The binder covers one edge of a β-sheet on the OCT domain of the GTPase Obg from Pediococcus pentosaceus. On one side of this edge, nonpolar side chains line a pocket between the sheet and the target's helices. On the other, the sheet presents an exposed hydrophobic patch rimmed with acidic residues.

Target sequence: YEFSSEKDFTIENIDDVWVIEGEKIEKLFKMTDTTHDESLLRFARQMRGMGIDDELRRLGARNGDSVQILDFVFEFVE

Starting design, a 70-residue minibinder: MSFRPLLGDKAAPYSPEELRRRAKRLIRAFRRIVARFDGERRERARRMIAEIREAYARRAGPDAVALLDR

This is the structural model for those sequences.
Amino acid sequence: YEFSSEKDFTIENIDDVWVIEGEKIEKLFKMTDTTHDESLLRFARQMRGMGIDDELRRLGARNGDSVQILDFVFEFVE
Amino acid sequence: MSFRPLLGDKAAPYSPEELRRRAKRLIRAFRRIVARFDGERRERARRMIAEIREAYARRAGPDAVALLDR
């Protein structure tokens, strides 16, 4: 029985857009019903648990910046 | 951290002016991605531009889409 833990994500800043990529986070997003607020809140907690919000802050993301994952865009709020 | 959908049926209740400002910034950023990269990243950026323009047209009317290019 094998379990692979995946922490890989990349964040690239282009103007005020932060592009997030990574196999694990993209898989989690695909399972998220973006039309349901509780599902989006759960996904936000998953991003935090992976350290994405900490990395965004470290890289200089500010309140109101945009965060892209796959074909979706979020507003970053501190 | 809070995330809020920017464009879509459940997007934040932005005024047309706020939505236009945000759409212009996003399109500019994605055009830079299109210019700098290839493959899946470039194609995804092109899709995002099209989706942003369509979402804006739905909220502000098709004539207003030209304002995104200025």
């Amino acid at each position: 029985y094998e379990f692979s833990s995946e922490k890989d994500f990349t964040i690239e800043n282009i103007d005020d857009v932060w592009v997030i990529e990574g196999e694990k986070i993209e898989k989690l997003f695909k399972m998220t019903d973006t039309t349901h607020d509780e599902s989006l809140l759960r996904f936000a907690r998953q991003m935090r648990g992976m350290g994405i919000d900490d990395e965004l802050r470290r890289l200089g993301a500010r309140n109101g910046d945009s965060v892209q994952i796959l074909d979706f865009v979020f507003e970053f709020v501190e | 951290m809070s995330f809020r959908p920017l464009l879509g049926d459940k997007a934040a209740p932005y005024s047309p002016e706020e939505l236009r400002r945000r759409a212009k910034r996003l399109i500019r950023a994605f055009r830079r991605i299109v210019a700098r990269f290839d493959g899946e990243r470039r194609e995804r950026a092109r899709r995002m531009i099209a989706e942003i323009r369509e979402a804006y047209a739905r909220r502000a009317g098709p004539d207003a889409v030209a304002l995104l290019d200025r």

A short strand of the binder pairs with the edge of the sheet, and two helices lie across the exposed face. Every structure and every effect on binding described here is a computed prediction, not a measurement. Each mutant is made from, and compared with, the running best, which at first is the starting design.

When introduced into this binder, R41N is predicted to impair binding to the target. Arg41, in the binder's second helix, forms salt bridges with the target's Glu12 and Glu21. Asparagine is shorter and uncharged, so it probably cannot replace them, although the mutant yields no reliable model of the complex in which to check.

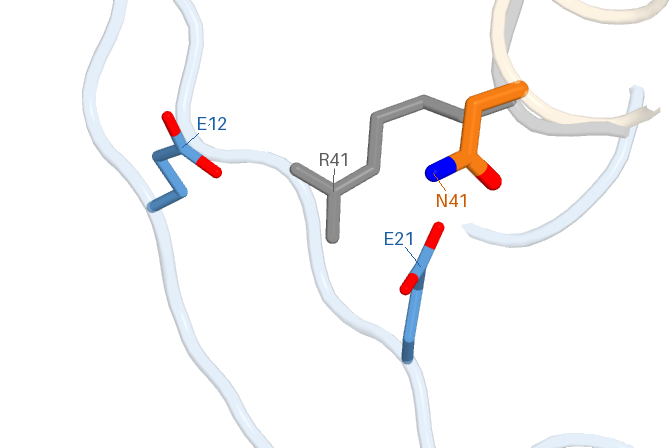
R41N laid onto the earlier design's pose near target Glu12 and Glu21, with the old side chain in gray, the new one in orange and target residues in blue. These views use one predicted model apiece and draw its polar contacts as dashes; the description keeps to bonds found in a majority of the models.

If the binder is changed by I33A, it is expected to bind less strongly. Ile33, in the first helix, rests against the target's Ile14. Alanine offers much less nonpolar surface, which may account for the loss, but the mutant's placement on the target is too uncertain to say.

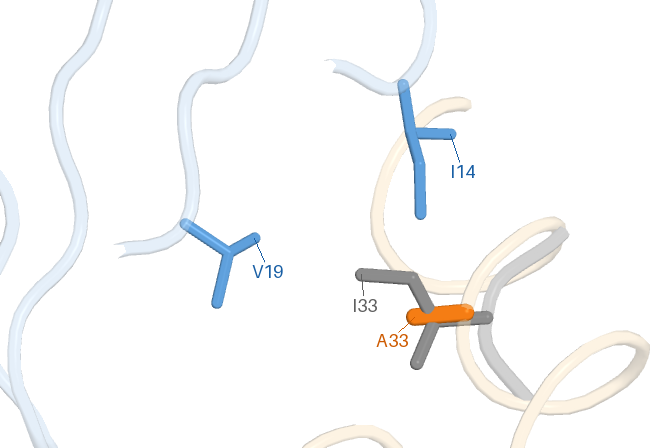
I33A laid onto the earlier design's pose, with target Ile14 and Val19.

L26M may render the binder less potent than the running best, according to the prediction. Leu26 of the first helix lies against the target's Val73. Methionine is also hydrophobic, but it is unbranched and more flexible and may fill this space less snugly. No dependable pose emerges to test that idea.

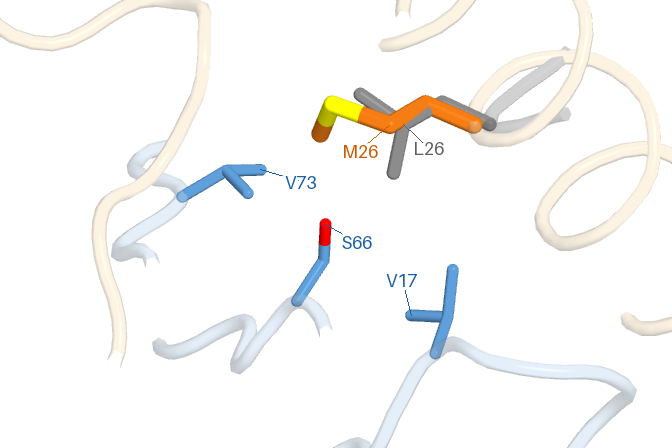
L26M laid onto the earlier design's pose, with target Val17, Ser66 and Val73.

Predicted binding strength for the L6F mutant is higher than for the running best. Position 6 follows the binder's strand, and both leucine and phenylalanine touch the target's Val73 and share a backbone hydrogen bond with it. Elsewhere, binder Arg44 gains a salt bridge with target Asp71, while binder Arg25 loses one with target Asp16 and binder Arg32 leaves target Ile14. The larger ring may cover the valine better, though the contacts do not settle the cause. L6F is carried forward.

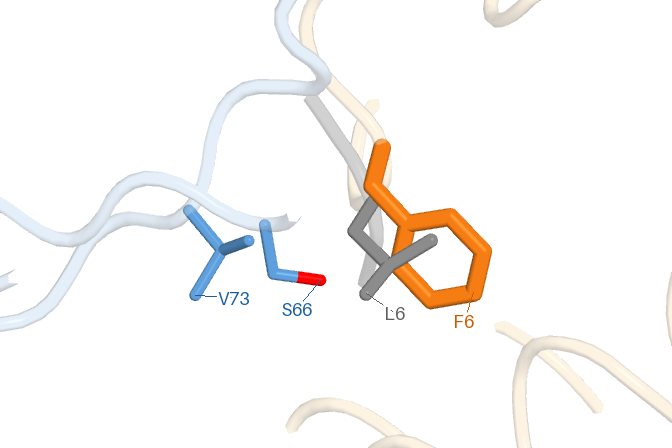
L6F, with target Ser66 and Val73.

Introducing R41M is predicted to impair binding severely. In the running best, Arg41 lies against the target's Ile14 and pairs with its Glu21. The methionine mutant cannot be placed with confidence. Methionine retains much of arginine's length, so this result and R41N together suggest that the positive charge matters.

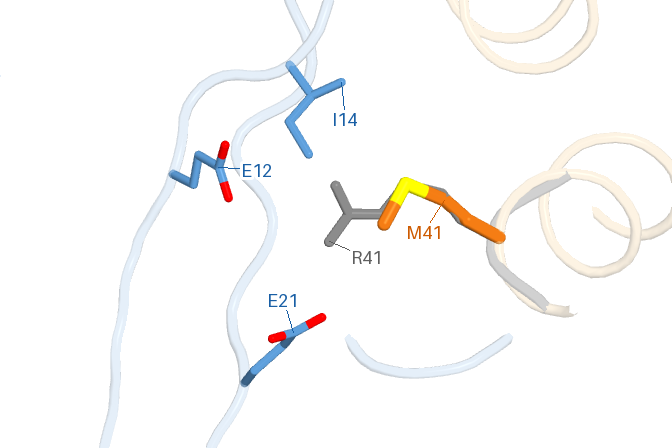
R41M laid onto the earlier design's pose, with target Glu12, Ile14 and Glu21.

With the change K10E, the binder is expected to bind far less strongly. Lys10 sits in the loop after the binder's strand and touches the target's Asp37. Glutamate could bring two negative charges together there, but the mutant has no trustworthy pose, and so repulsion is only a conjecture.

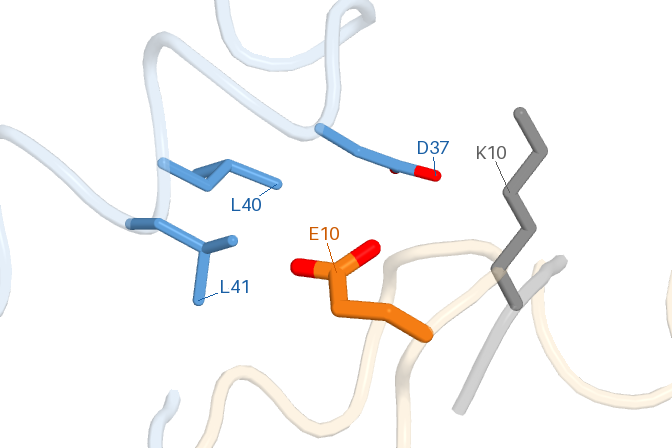
K10E, with target Asp37, Leu40 and Leu41.

Together, Y14R, R44W and E51L are predicted to make the binder much less potent. Beforehand, Tyr14 in the binder's loop hydrogen-bonds to target Glu75. In the second helix, Arg44 lies against target Leu70 and forms a salt bridge with Asp71, which binder Glu51 only grazes. No convincing complex is obtained for the mutant. Losing the hydrogen bond or the salt bridge could be costly, but the effects of the three changes cannot be separated.

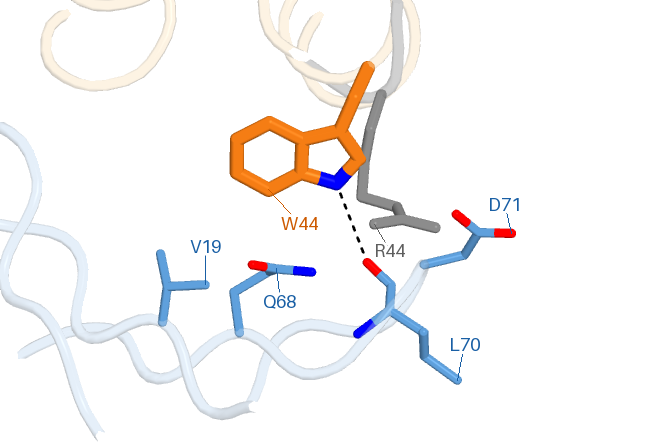
R44W, with target Val19, Gln68, Leu70 and Asp71.

Computed binding strength for the mutant combining I33N, R47K and M48I is higher than for the running best. Asn33 only brushes the target's Ile14 and Asp15, against which Ile33 packed. In the second helix, Lys47 touches target Asp71 without the salt bridge that Arg47 made. Ile48 keeps methionine's contacts with target Asp71 and Val73 and exchanges Phe72 for Gln68. Binder Arg44 also loses its salt bridge to Asp71, and binder Asp9 comes close to the like-charged target Asp37.

These contacts do not readily explain the gain, and no single change can take the credit. They do show that, despite I33A, isoleucine at position 33 is dispensable in this combination. All three changes are kept.

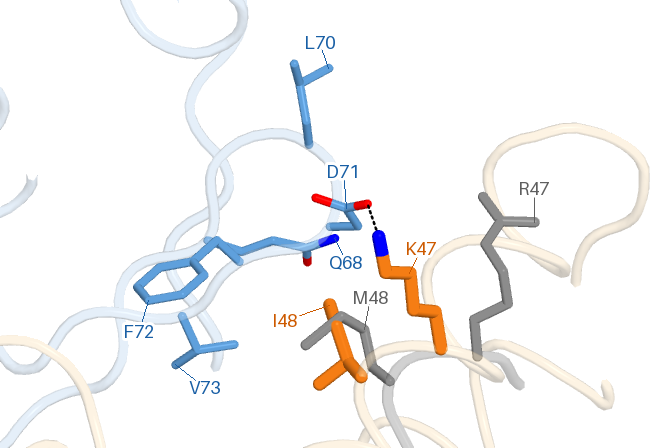
M48I and R47K, with target Gln68, Leu70, Asp71, Phe72 and Val73.

When introduced into this binder, R41E is predicted to weaken binding. The salt bridge from Arg41 to the target's Glu21 gives way to a pair of neighboring negative charges, and binder Pro5 loses contact with target Phe74. Neutral and acidic replacements have now both fared worse than arginine, which supports the inference that this spot needs a positive charge.

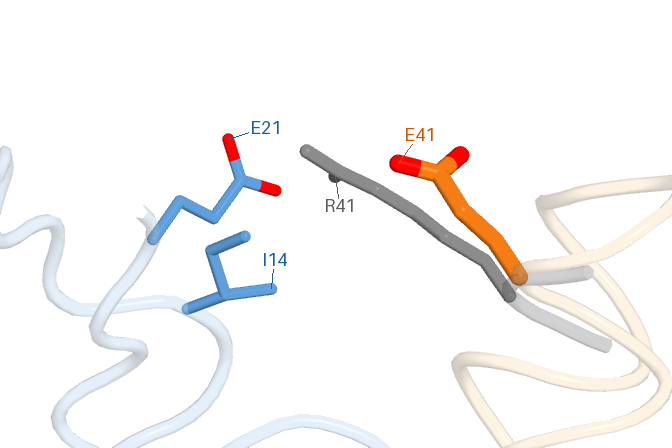
R41E, with target Ile14 and Glu21.

If the binder is changed by E51R, it is expected to bind more strongly. Glu51 makes no lasting contact with the target. Arginine at this position in the second helix forms a salt bridge with target Asp71, hydrogen-bonds to that residue's backbone and lies against Phe72. Binder Phe3 also gains contact with target Arg48. Arginine probably suits the site because its charged tip complements the acidic loop while its long side chain can rest on an aromatic ring. This mutant becomes the running best.

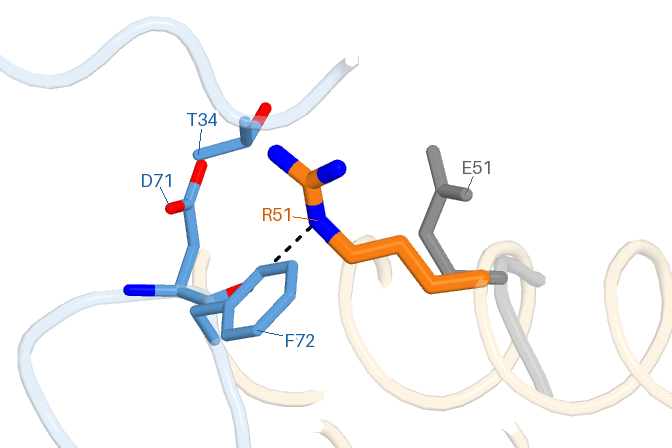
E51R, with target Thr34, Asp71 and Phe72.

K10E, made again in the present running best, is predicted to leave the binder about equally potent. Lys10 now scarcely reaches the target's Asp37, and Glu10 has no persistent contact. Binder Phe3 loses its contact with target Arg48, and binder Arg41 its salt bridge to target Glu12, at no evident cost. The change is not kept. Its earlier, severe effect seems to have depended on the background, perhaps because position 10 then lay more closely against the target.

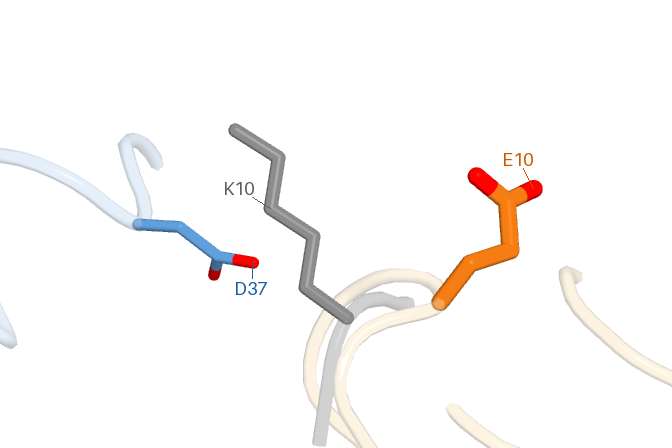
K10E, with target Asp37.

Predicted binding strength for the F30Y mutant is lower than for the running best. Phe30, in the first helix, covers the target's Val17, Gln68 and Val73. Tyrosine keeps these contacts and adds a hydrogen bond to Gln68, while binder Phe3 loses contact with target Arg48 and binder Arg44 with target Asp71. The new bond may not repay the cost of taking a hydroxyl group out of water and fitting it into a largely nonpolar site.

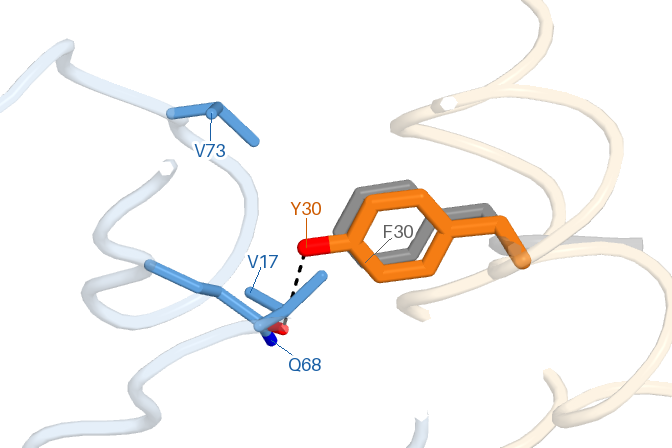
F30Y, with target Val17, Gln68 and Val73.

Introducing F3Y is predicted to impair binding. Phe3 projects from the binder's strand into the target's pocket, among Met47, Arg48, Ile52, Asp53, Leu56, Val67, Phe74 and Phe76. Tyrosine hydrogen-bonds to the side chain and backbone of Asp53 and touches Ala44, but gives up Arg48, Ile52 and Val67. Binder Pro5 also loses target Phe74. The hydroxyl appears to reposition the ring, trading close hydrophobic packing for polar bonds that are worth less here.

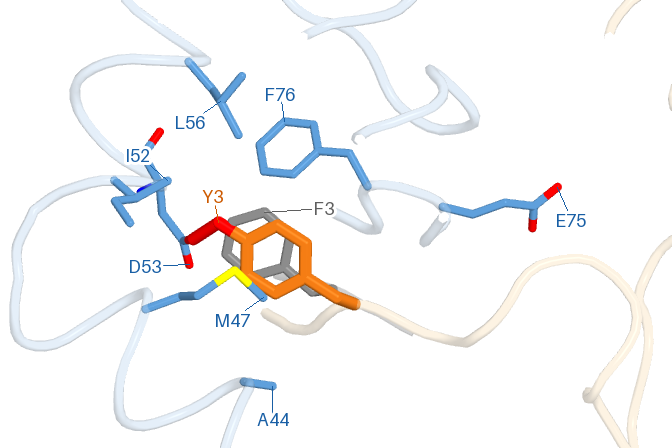
F3Y, with target Ala44, Met47, Ile52, Asp53, Leu56, Glu75 and Phe76.

With the change F3A, the binder is expected to bind less strongly. Of the pocket residues that surround phenylalanine, alanine reaches only the target's Phe74, and binder Pro5 again loses its contact with that ring. Taken with F3Y, this suggests that the pocket calls for a side chain that is both large and nonpolar.

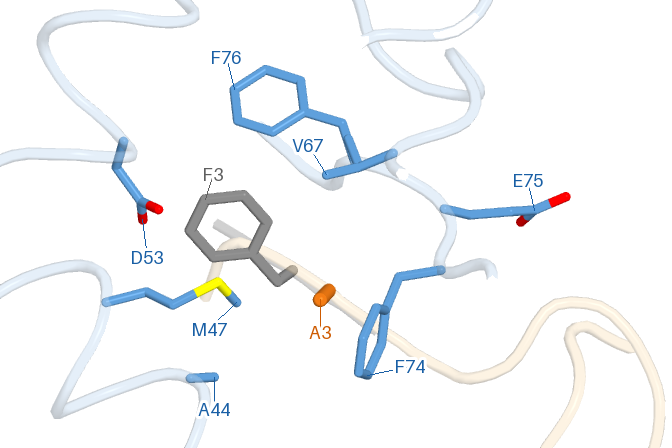
F3A, with target Ala44, Met47, Asp53, Val67, Phe74, Glu75 and Phe76.

F30L is predicted to leave the binder roughly as potent as the running best. Leucine makes only glancing contact with the target's Gln68 and no longer packs against Val17 or Val73, and binder Phe3 loses target Arg48. The contacts do not explain why this costs so little, but position 30 seems to tolerate a smaller nonpolar side chain better than an added hydroxyl. Phe30 stays.

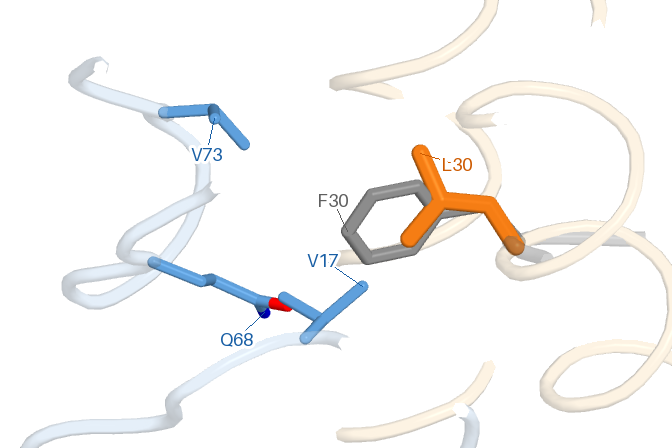
F30L, with target Val17, Gln68 and Val73.

Computed binding strength for the mutant combining R22W, R32Y and F37R is far lower than for the running best. Arg22 and Arg32, both in the first helix, form salt bridges with target Glu75 and Asp15, respectively. Phe37, in the loop between the binder's helices, rests on target Ile14. The mutant has no credible pose. It removes positive charges facing acidic residues and puts a charge where a hydrophobic contact was, and any of these changes could be responsible.

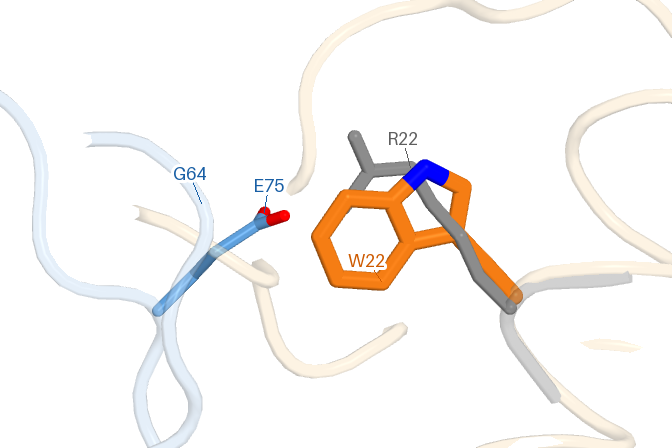
R22W laid onto the earlier design's pose, with target Gly64 and Glu75.

When introduced into this binder, R36K has essentially no predicted effect on binding. Arg36, at the end of the first helix, forms a salt bridge with the target's Asp15, and lysine does the same. Either long, positive side chain appears to serve, and the running best retains arginine.

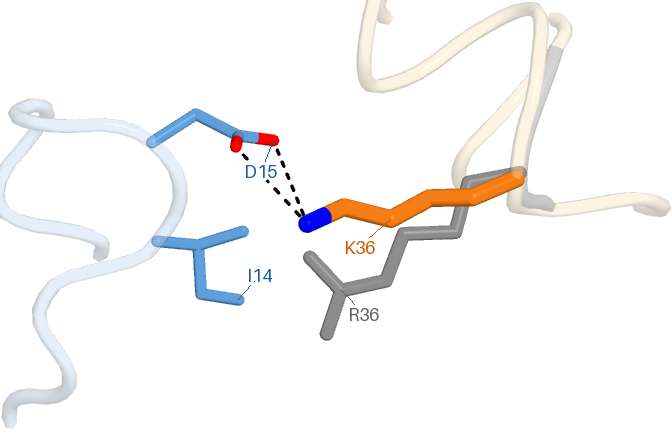
R36K, with target Ile14 and Asp15.

If the binder is changed by K47P, it is expected to bind far less strongly. Lys47 touches the target's Asp71, whereas proline makes no steady contact, and binder Arg44 loses its contact with Asp71 too. Proline lacks the backbone NH needed for helical hydrogen bonding, so it probably disturbs the second helix, with consequences beyond the loss of one side chain.

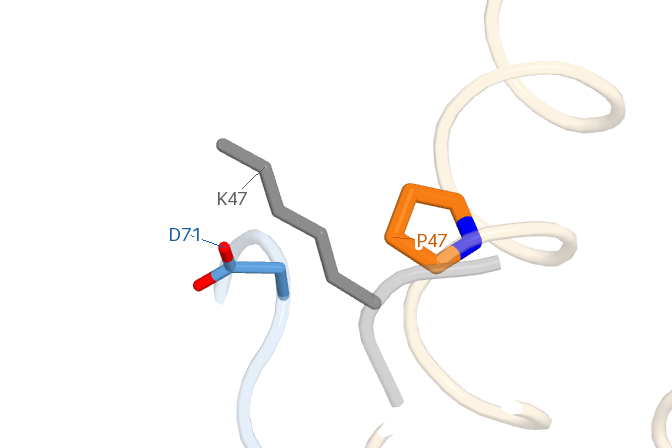
K47P, with target Asp71.

The best design overall carries L6F, I33N, R47K, M48I and E51R. It is predicted to bind far better than the starting design, and its interface is modelled with confidence.

Final sequence: MSFRPFLGDKAAPYSPEELRRRAKRLIRAFRRNVARFDGERRERARKIIARIREAYARRAGPDAVALLDR

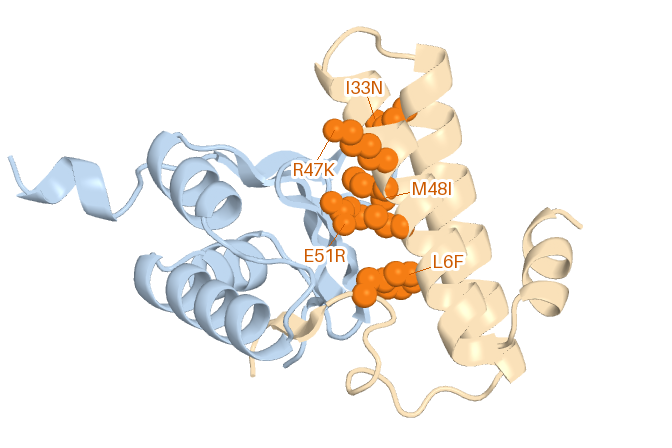
The whole final complex, with the target in pale blue, the binder in pale orange and the side chains that differ from the start as orange spheres.

Against this target, the predictions favor a short strand whose backbone pairs with the target's Val73, Glu75 and Val77, anchored by phenylalanine at binder position 3 in the pocket lined by target Met47, Leu56, Val67, Phe74 and Phe76. Over target Val73, they prefer phenylalanine to leucine at binder position 6 and leucine to methionine at 26, and accept either phenylalanine or leucine at 30. Binder Ile48 lies on the same patch, though its own contribution is not isolated.

Around this core, the predictions favor positive side chains facing the acidic rim. The clearest cases are binder Arg41, opposite target Glu12 and Glu21, and binder Arg51, opposite target Asp71. Arginine or lysine serves at binder position 36, beside target Asp15. Binder Tyr14, Arg22, Arg32, Phe37 and Arg44 also contact the target and seem worth keeping, although they were changed only in groups.

The predictions argue against a small side chain at binder position 3, a hydroxyl on the ring at 3 or 30, a neutral or acidic residue at 41, and proline within the second helix. Changes at binder positions 10 and 33 call for caution, since their modelled effects appear to depend on the rest of the design.